Antibody mutations against a Gemmataceae PhoU domain-containing protein

The antibody Fv covers a mostly helical surface of its target, a PhoU domain-containing protein from Gemmataceae, where a hydrophobic patch lies beside a polar, acidic edge.

Target sequence: MDEIAELRDALDRLHAAMDDLVVRGVRAAGSAHLARLTSLRDEFRTAGAEHLAEKLTTLVDAVQAGERSAAGALMRAVTTFRLFDRMLTLEVARGVLAPPPPAPEFGDEDAHEEDA

Starting antibody: VH: QVQLVESGGGVVQPGRSLRLSCAASGFIFIFHYMHWVRQTTGKGLEWVAIIGFFGDEKYYADSVKGRLTISRDNSKNTLYLQMNSLRVEDTALYYCARAKYVSGGSYSVFGIWGQGTMVTVSS VL: DIQMTQSPSTLSASVGDRVTITCRASQSISSYLAWYQQKPGKAPNLLIYKASTLHSGVPSRFSGSGSGTEFTLTISSLQPDDFATYYCQQYYSSITFGQGTRVEIK

Predicted complex (target, then binder):
């Protein structure tokens, strides 16, 4: 319960930190900004979001080294963030409401639902 | 604490069906790819199937394609293995396993395992 | 399918011995190899992934090496807790395991 709320907050903080990099550019990131990203990376690793944590590590390393790959690393981190944001949104819905399925791409699943 | 608990094993005749379940707790289930792995004294460890975060990405070992179906219910933190047209060679201890993400986009390393549930297919 | 072959099949050793287990792949798997330890009646536990990266919480007496087709697991000074069966696993293409190596008391 508290873990989910803390992760929701951490994802919101990560979103803000990455938006800041998009707006300012990756070359404008200071040591405090990188420390914030590293702290968030560690929170996500502890929570089991290992894929997101790895993308953040790659981003931080590329920004620290001044690599031209930093912008690409940011875009991959944003993409992975959106995935985990969607996953956590579904997990919160599980705790509050019986989750409706997302609009099914197949529209169909069990063709036998109509036999009830 | 992280836990995976399998259930639904038993003794069944060839050609019958069985559904295995794996209850997950102590971690955020939707964050993880999940696997089934089975073990026999004759063949040792054999990977069975993998399923992605949302249940739409699935892959199977050739030996089980068309007969076994992996699924997950993220609202119940539960992984399933539907086993149809069972054969004697499907006799094994079936493990639920949580993937460890390894750099390069791999979800094929087994970081956490359940205790296993025994399936025996015999006349 | 990529076949994984371990040697030896069984190894007798004493506490304090240096133990080496070999795993061979039927084709190159780069460094996409993991090692597992399994004790009787228990599930396997991950020891090493990426051929040489030690999994969290695994004692430093365990190490892995190799790439391509030849891999080794080394236990530098065997402890009583290390008598178990060890499996290699490739994850380069699909997933296959070695047949296992049982390490037993001499």
């Amino acid at each position: 319960m508290d873990e989910i709320a803390e992760l929701r907050d951490a994802l919101d903080r990560l979103h803000a930190a990455m938006d800041d990099l998009v707006v300012r550019g990756v070359r404008a990131a200071g040591s405090a900004h990188l420390a914030r990203l590293t702290s968030l990376r560690d929170e996500f690793r502890t929570a089991g979001a290992e894929h997101l944590a790895e993308k953040l590590t790659t981003l931080v390393d590329a920004v620290q080294a001044g690599e031209r790959s930093a912008a690409g690393a940011l875009m991959r981190a944003v993409t992975t963030f959106r995935l985990f944001d969607r996953m956590l949104t579904l997990e919160v819905a599980r705790g509050v409401l019986a989750p409706p399925p997302p609009a099914p791409e197949f529209g169909d699943e069990d063709a036998h639902e109509e036999d009830a | 604490q992280v836990q995976l608990v399998e259930s639904g094993g038993g003794v069944v005749q060839p050609g019958r069906s069985l559904r295995l379940s794996c209850a997950a707790s102590g971690f955020i289930f939707i964050f993880h790819y999940m696997h089934w792995v089975r073990q026999t004294t004759g063949k040792g460890l054999e990977w069975v199937a993998i399923i992605g975060f949302f249940g739409d990405e699935k892959y199977y070992a050739d030996s089980v394609k068309g007969r076994l179906t992996i699924s997950r219910d993220n609202s119940k933190n539960t992984l399933y293995l539907q086993m149809n047209s069972l054969r004697v060679e499907d006799t094994a201890l079936y493990y639920c396993a949580r993937a460890k993400y390894v750099s390069g986009g791999s979800y094929s390393v087994f970081g956490i395992w359940g205790q296993g549930t025994m399936v025996t297919v015999s006349s | 399918d990529i076949q994984m072959t371990q040697s030896p099949s069984t190894l007798s050793a004493s506490v304090g011995d240096r133990v080496t287990i070999t795993c061979r792949a039927s084709q190159s798997i780069s460094s996409y190899l993991a090692w597992y330890q399994q004790k009787p009646g228990k599930a396997p536990n991950l020891l090493i992934y990426k051929a040489s990266t030690l999994h969290s919480g695994v004692p430093s007496r365990f190490s892995g090496s190799g790439s391509g087709t030849e891999f080794t697991l080394t236990i530098s000074s065997l402890q009583p807790d290390d008598f178990a069966t060890y499996y290699c696993q490739q994850y380069y293409s699909s997933i296959t395991f070695g047949q296992g190596t049982r390490v037993e008391i001499k």

Structures and changes in binding alike are computed here, not measured. H: and L: mark the antibody's heavy and light chains, each numbered sequentially, and target residues have no prefix. Each trial mutates the incumbent, the best design so far.

1. Does H:I30P/H:F54V gain or lose predicted affinity, given that H:I30 in CDR-H1 and H:F54 in CDR-H2 both rest on M87 and L90, with H:F54 also reaching L83? It loses a great deal, and the starting design stays. No reliable binding pose emerges. Proline may distort its loop, and valine probably covers less of the hydrophobic patch than phenylalanine.

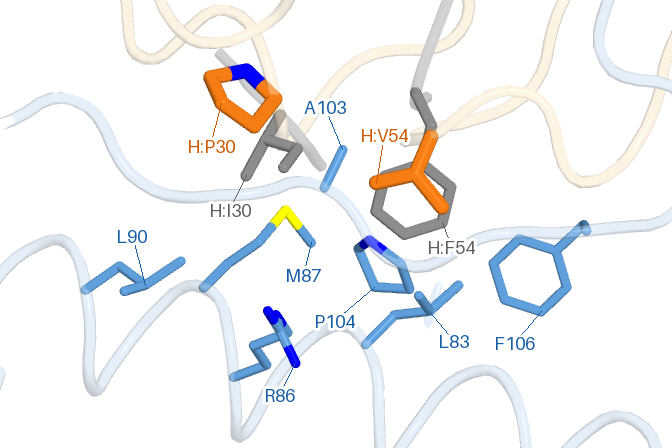
H:I30P/H:F54V near L83, M87 and L90, with old side chains in gray, new ones in orange and target residues in blue. Only one of the repeated predictions is pictured each time, with dashes for its possible hydrogen bonds; the text follows the consensus of the predictions, so the two can differ.

2. Should we expect H:F31H/H:F53L/H:K100R/H:Y101R to leave binding intact or change it? H:F31 in CDR-H1 nestles against L7, A49, F84 and M87, and H:F53 in CDR-H2 against L83 and M87. In CDR-H3, H:K100 forms a salt bridge with E50, while H:Y101 lies along E50, H51 and E54, with a backbone hydrogen bond to E50 and another hydrogen bond to E54. Predicted binding changes greatly for the worse, so the mutations are dropped. The new contacts are uncertain, but lost aromatic packing may outweigh any attraction between arginine and the glutamates.

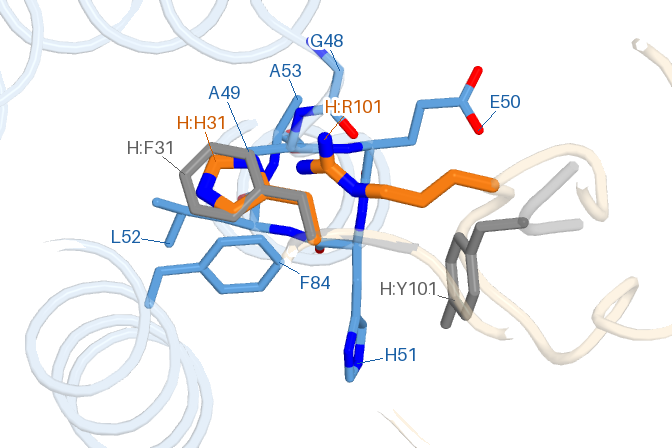
H:F31H/H:Y101R laid onto the incumbent's pose, near A49, E50, H51 and F84.

3. How would affinity compare with L:H55Q/L:I95P, which alters CDR-L2 and CDR-L3 residues that have no lasting contact with the target? It is predicted to be lower, and the incumbent stands. The variant cannot be placed reliably, and contacts do not explain the loss.

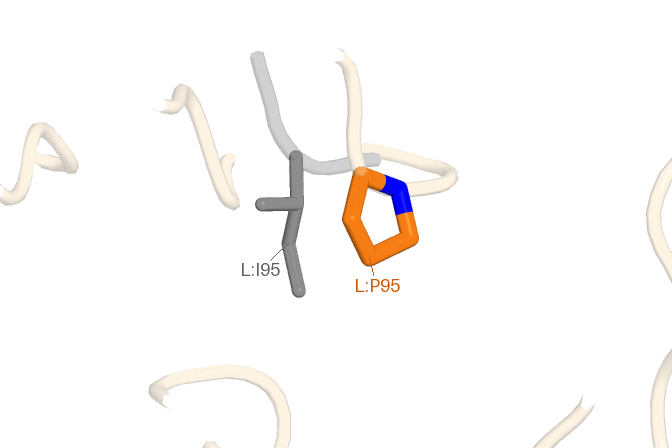
L:I95P, with no target residue close enough to draw.

4. Does H:F31I/H:H32Y/H:F53Y/H:K100M improve affinity? The two phenylalanines sit on the hydrophobic patch, H:H32 in CDR-H1 touches G48, and H:K100 pairs with E50. No, modelled affinity drops sharply, and nothing is kept. The pose is unresolved. Methionine cannot form the salt bridge and isoleucine may fit poorly in place of a flat ring, but no single mutation can be blamed.

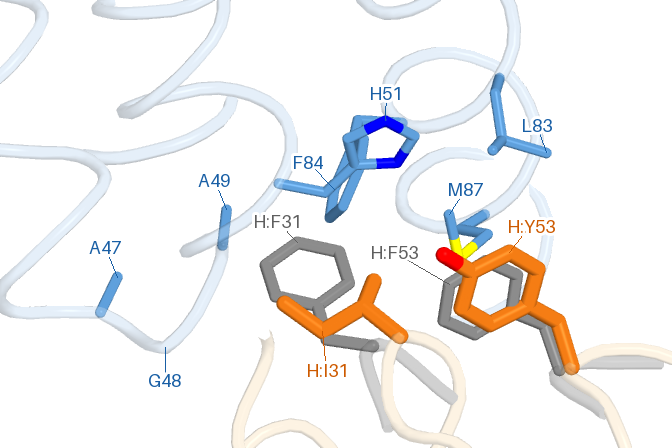
H:F31I/H:F53Y overlaid on the incumbent's pose, near A49, H51, F84 and M87.

5. What happens with H:F54L/H:Y101I, which replaces one ring lying on L83, M87 and L90 and another lying on E50, H51 and E54? Predicted binding gets much weaker, and the pair is discarded. There is no dependable pose to inspect. Both replacements are hydrophobic, which suggests that at least one site needs something more, such as a ring's shape or tyrosine's hydroxyl.

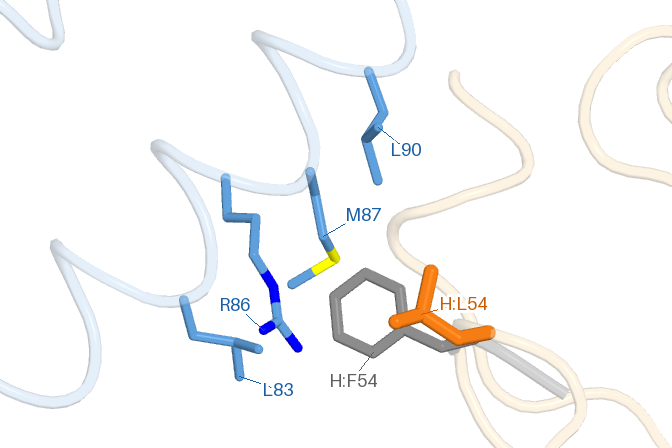
H:F54L laid onto the incumbent's pose, beside L83, R86, M87 and L90.

6. Is H:F31S/H:F54L/H:Y101L/H:G104D likely to harm binding? The phenylalanines both contact M87, H:Y101 lines the acidic edge, and H:G104 in CDR-H3 just grazes E54. Yes, the predicted harm is large, and the incumbent stays. The new contacts are unknown. Removing three rings probably strips away packing, and the aspartate may be repelled by E54.

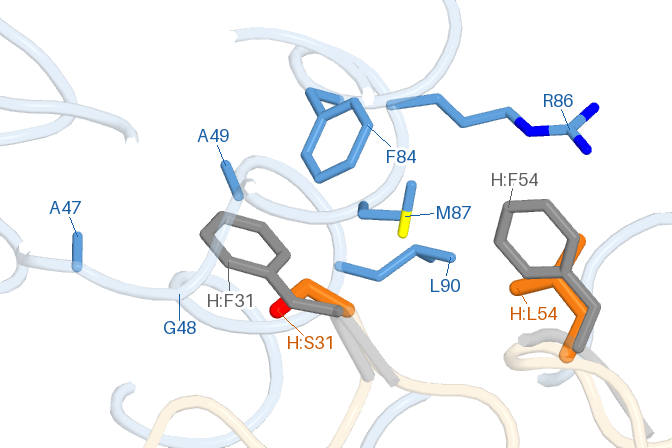
H:F31S/H:F54L overlaid on the incumbent's pose, near A49, F84, M87 and L90.

7. Does H:F31L/H:F53D gain or lose affinity when it replaces the ring against L7, A49, F84 and M87 and the ring against L83 and M87? It is predicted to lose heavily and is set aside. No clear pose is found. A carboxylate is probably costly to bury against leucine and methionine, though the change at H:31 may also contribute.

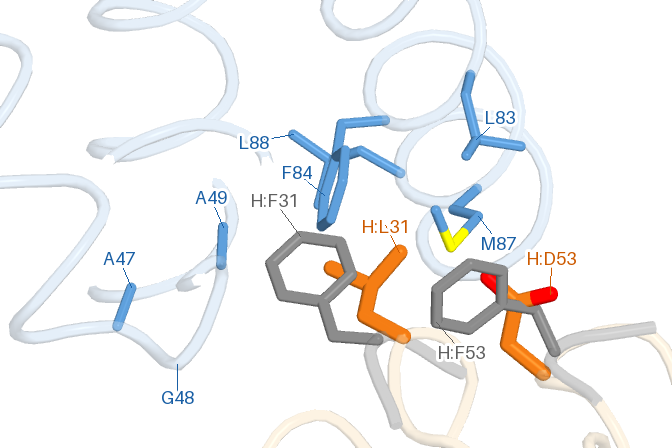
H:F31L/H:F53D laid onto the incumbent's pose, near A49, L83, F84 and M87.

8. Should we expect H:F54Y/H:Y101L to preserve binding or change it, with H:F54 on L83, M87 and L90 and H:Y101 hydrogen-bonded to E50 and E54? The computed change is much for the worse, so neither mutation is kept. The pose is uncertain. Leucine lacks tyrosine's flat face and hydroxyl, while a hydroxyl added at H:54 may find no partner among nonpolar neighbors.

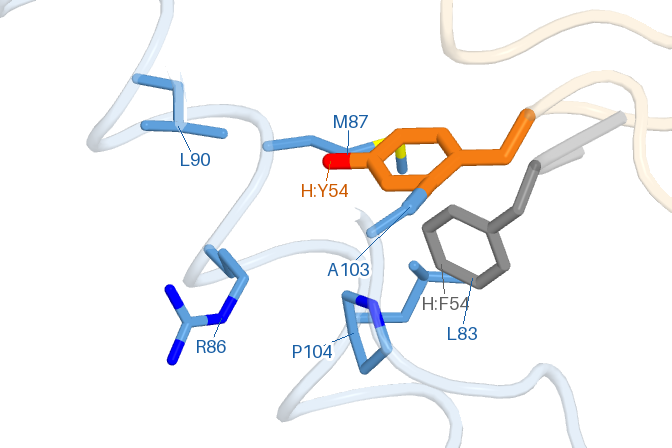
H:F54Y beside L83, R86, M87 and L90.

9. Imagine the incumbent with H:I28Y/H:I30D/H:K100R/H:S103T: how would its affinity compare? H:I28 in CDR-H1 leans on I4 and L7, H:I30 covers M87 and L90, H:K100 pairs with E50, and H:S103 in CDR-H3 brushes E54. Predicted affinity is far lower, and the incumbent remains. Without a trustworthy pose, the charge placed beside M87 and L90 is a plausible cause, though it is not tested alone.

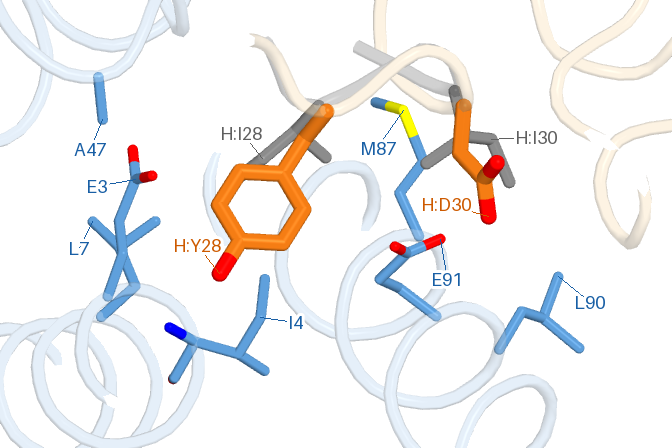
H:I28Y/H:I30D overlaid on the incumbent's pose, near I4, L7, M87 and L90.

10. Does H:K100V/H:Y101R improve affinity by replacing the lysine paired with E50 and the tyrosine along E50, H51 and E54? No, predicted affinity falls steeply, and the pair is dropped. The new contacts cannot be established. Moving the positive charge along by one residue apparently fails to replace a salt bridge and a well-seated ring.

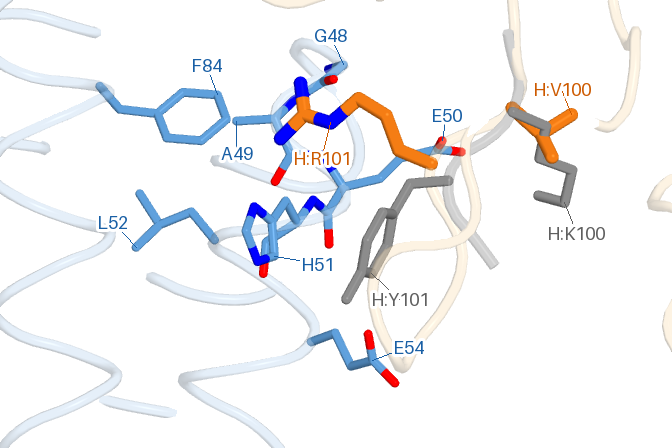
H:K100V/H:Y101R laid onto the incumbent's pose, near E50, H51 and E54.

11. What happens if we go with H:F53Y/H:Y107R/H:S108T/L:Y92S? H:F53 rests on L83 and M87, and H:Y107 in CDR-H3 hydrogen-bonds to H51, while its neighbor H:S108 and L:Y92 in CDR-L3 make no consistent target contact. Predicted binding improves greatly, and this variant becomes the incumbent. H:Y53 keeps the contacts with L83 and M87 and now both touches and hydrogen-bonds to H51. The other new residues have no steady target partner. The pose shifts, costing H:I28 its contact with I4 and H:Y101 its hydrogen bond to E54. Tyrosine plausibly suits the border between hydrophobic and polar surfaces, but the credit belongs to the set, and H:F53Y also appears in the unsuccessful combination of trial 4.

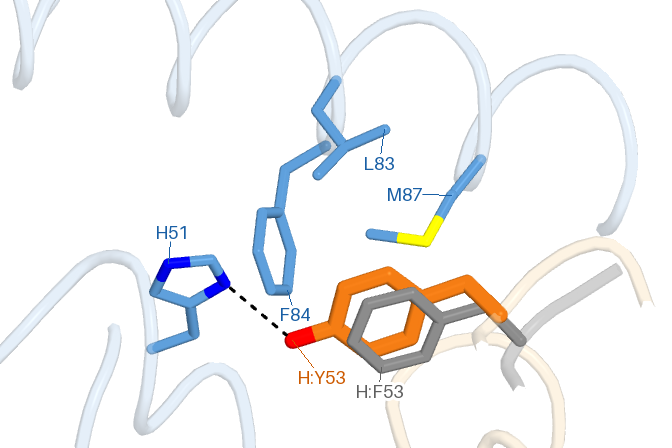
H:F53Y beside H51, L83, F84 and M87.

12. Is L:Y91F/L:I95P likely to harm binding, when neither CDR-L3 residue steadily touches the target? No, it is predicted to be beneficial, and both mutations join the incumbent. Neither new residue holds the target either, so contacts do not explain the gain. An indirect effect on loop shape is possible. L:I95P accompanies a loss in trial 3, but with a different partner mutation and background, so its own effect remains unknown.

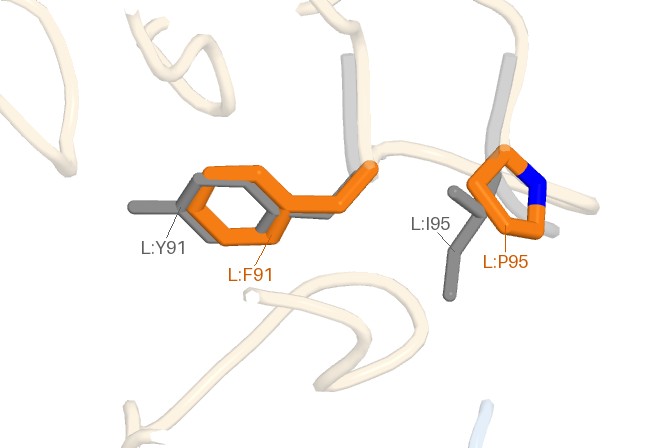
L:Y91F/L:I95P with the old antibody laid onto the new pose and no target residue close enough to draw.

13. Does H:F31L/H:Y53V/H:S106G/H:R107Y gain or lose affinity? H:F31 sits among L7, A49, F84 and M87, H:Y53 spans H51, L83 and M87, and the two CDR-H3 residues lack stable target contacts. It loses a great deal of predicted affinity and is not kept. The pose is unclear. Valine cannot supply tyrosine's hydrogen bond to H51, and leucine at H:31 may fill its site less well than a ring, as is also possible in trial 7.

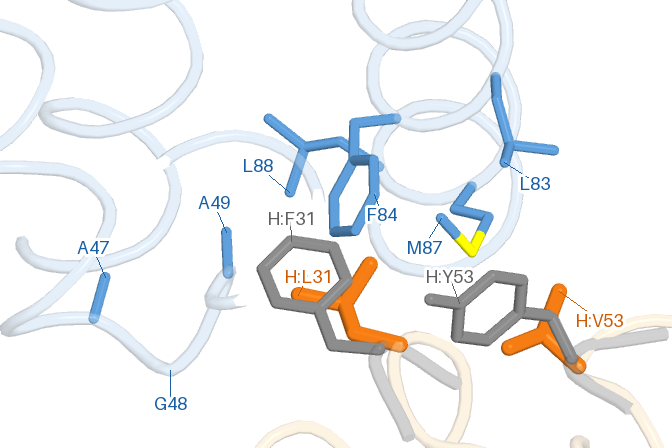
H:F31L/H:Y53V overlaid on the incumbent's pose, near A49, L83, F84 and M87.

14. Should we expect H:F31Y/H:Y53F/H:Y59F/H:Y101I to leave binding intact or alter it? H:F31 occupies the hydrophobic patch, H:Y53 bonds to H51, H:Y101 lines the acidic edge, and H:Y59 in CDR-H2 has no regular target contact. Modelled binding becomes far worse, and the incumbent holds. No pose is dependable. The set removes the hydroxyl that reaches H51, adds one in nonpolar surroundings and deletes the H:101 ring, any of which could matter.

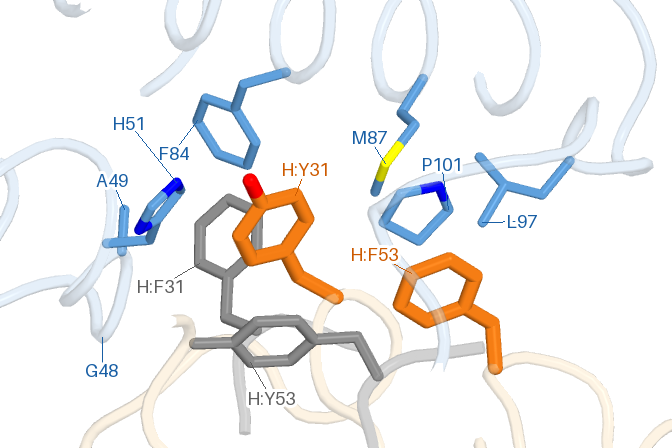
H:F31Y/H:Y53F near A49, H51, F84 and M87.

15. How would a version differing only by H:I28H/H:E57N/H:Y59N/L:K50Y compare? H:I28 now lies against I4 and E91, while the other three, in CDR-H2 and CDR-L2, make no persistent target contact. Its predicted affinity is far lower, so it is discarded. The new contacts are unresolved. Polar histidine may suit I4 less well than isoleucine does, although the other mutations could act indirectly.

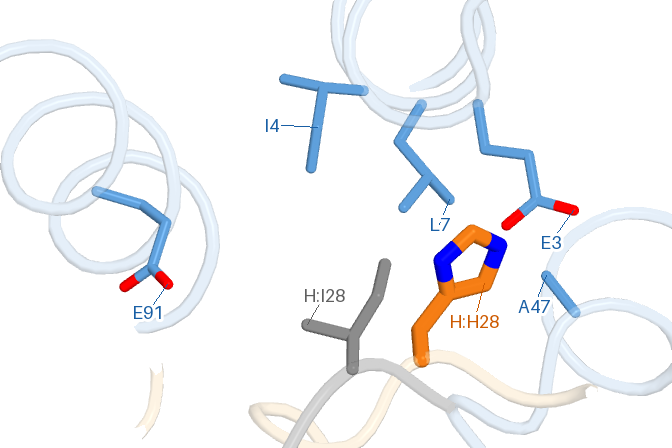
H:I28H near E3, I4, L7 and E91.

16. Does H:Y101R/H:R107K improve affinity, where H:Y101 lies along E50, H51 and E54 and H:R107 has no settled target partner? No, computed affinity drops a long way, and the incumbent stays. The variant has no reliable pose. Since the lysine preserves the charge at H:107, losing the tyrosine is the likelier cause, suggesting that fit matters more here than added positive charge.

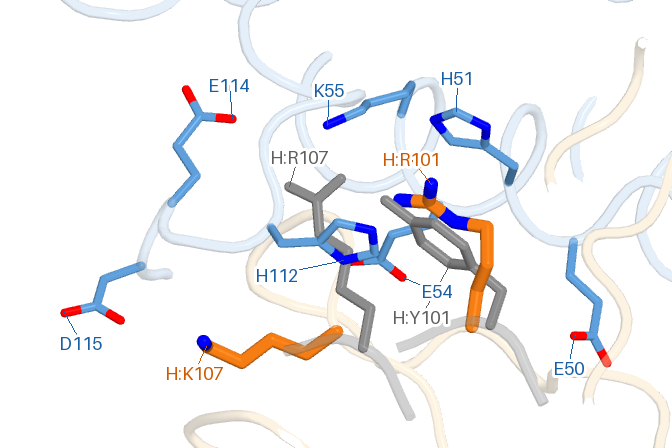
H:Y101R/H:R107K laid onto the incumbent's pose, near E50, H51, E54 and K55.

17. What happens to binding with H:Y33F/H:Y53L/H:Y101E/H:G105S? H:Y53 contacts H51, L83 and M87, and H:Y101 contacts E50, H51 and E54, while H:Y33 in CDR-H1 and H:G105 in CDR-H3 have no firm target contact. It is predicted to get much weaker, and the mutations are dropped. The pose is uncertain, but glutamate probably repels E50 and E54, and leucine gives up the hydrogen bond to H51.

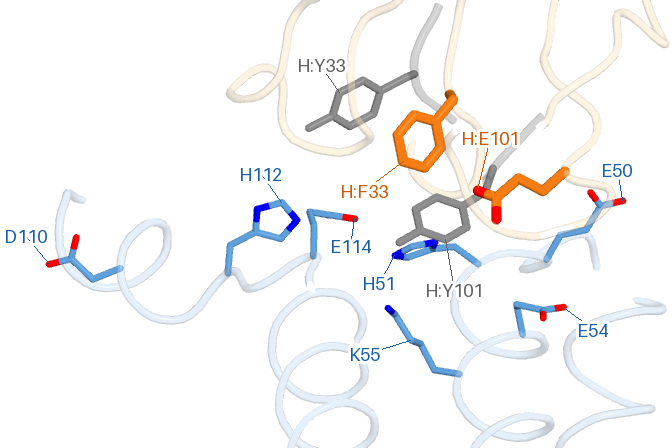
H:Y33F/H:Y101E near E50, H51, E54 and K55.

The best design comes from trial 12 and carries H:F53Y/H:Y107R/H:S108T/L:Y91F/L:Y92S/L:I95P. It is predicted to bind far better than the starting antibody, and its interface is modelled with confidence.

Final antibody: VH: QVQLVESGGGVVQPGRSLRLSCAASGFIFIFHYMHWVRQTTGKGLEWVAIIGYFGDEKYYADSVKGRLTISRDNSKNTLYLQMNSLRVEDTALYYCARAKYVSGGSRTVFGIWGQGTMVTVSS VL: DIQMTQSPSTLSASVGDRVTITCRASQSISSYLAWYQQKPGKAPNLLIYKASTLHSGVPSRFSGSGSGTEFTLTISSLQPDDFATYYCQQFSSSPTFGQGTRVEIK

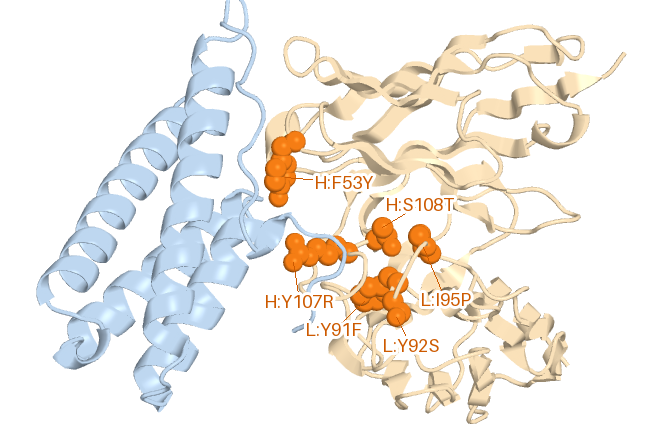
The whole final complex, with the target in pale blue, the antibody in pale orange and side chains that differ from the start as orange spheres.

The predictions favor a heavy chain that covers the hydrophobic patch with nonpolar side chains: phenylalanine at H:31 against L7, A49, F84 and M87, phenylalanine at H:54 against L83, M87 and L90, and isoleucine at H:30 against M87 and L90. Around them, H:I28 meets I4 and E91, H:H32 touches G48, and framework residue H:N77 hydrogen-bonds to R94.

Toward the polar edge, they favor tyrosine at H:53, which combines hydrophobic packing with a hydrogen bond to H51, lysine at H:100 to pair with E50, and tyrosine at H:101 along E50, H51 and E54. Changes in CDR-L3 can also improve predicted binding without steady target contact.

Because every trial combines mutations, these preferences are inferences. The predictions argue against shrinking the rings at H:31, H:53 and H:54, putting charges or unpartnered polar groups on the hydrophobic patch, and trading H:Y101 for an aliphatic or charged side chain, even a positive one beside the target's glutamates.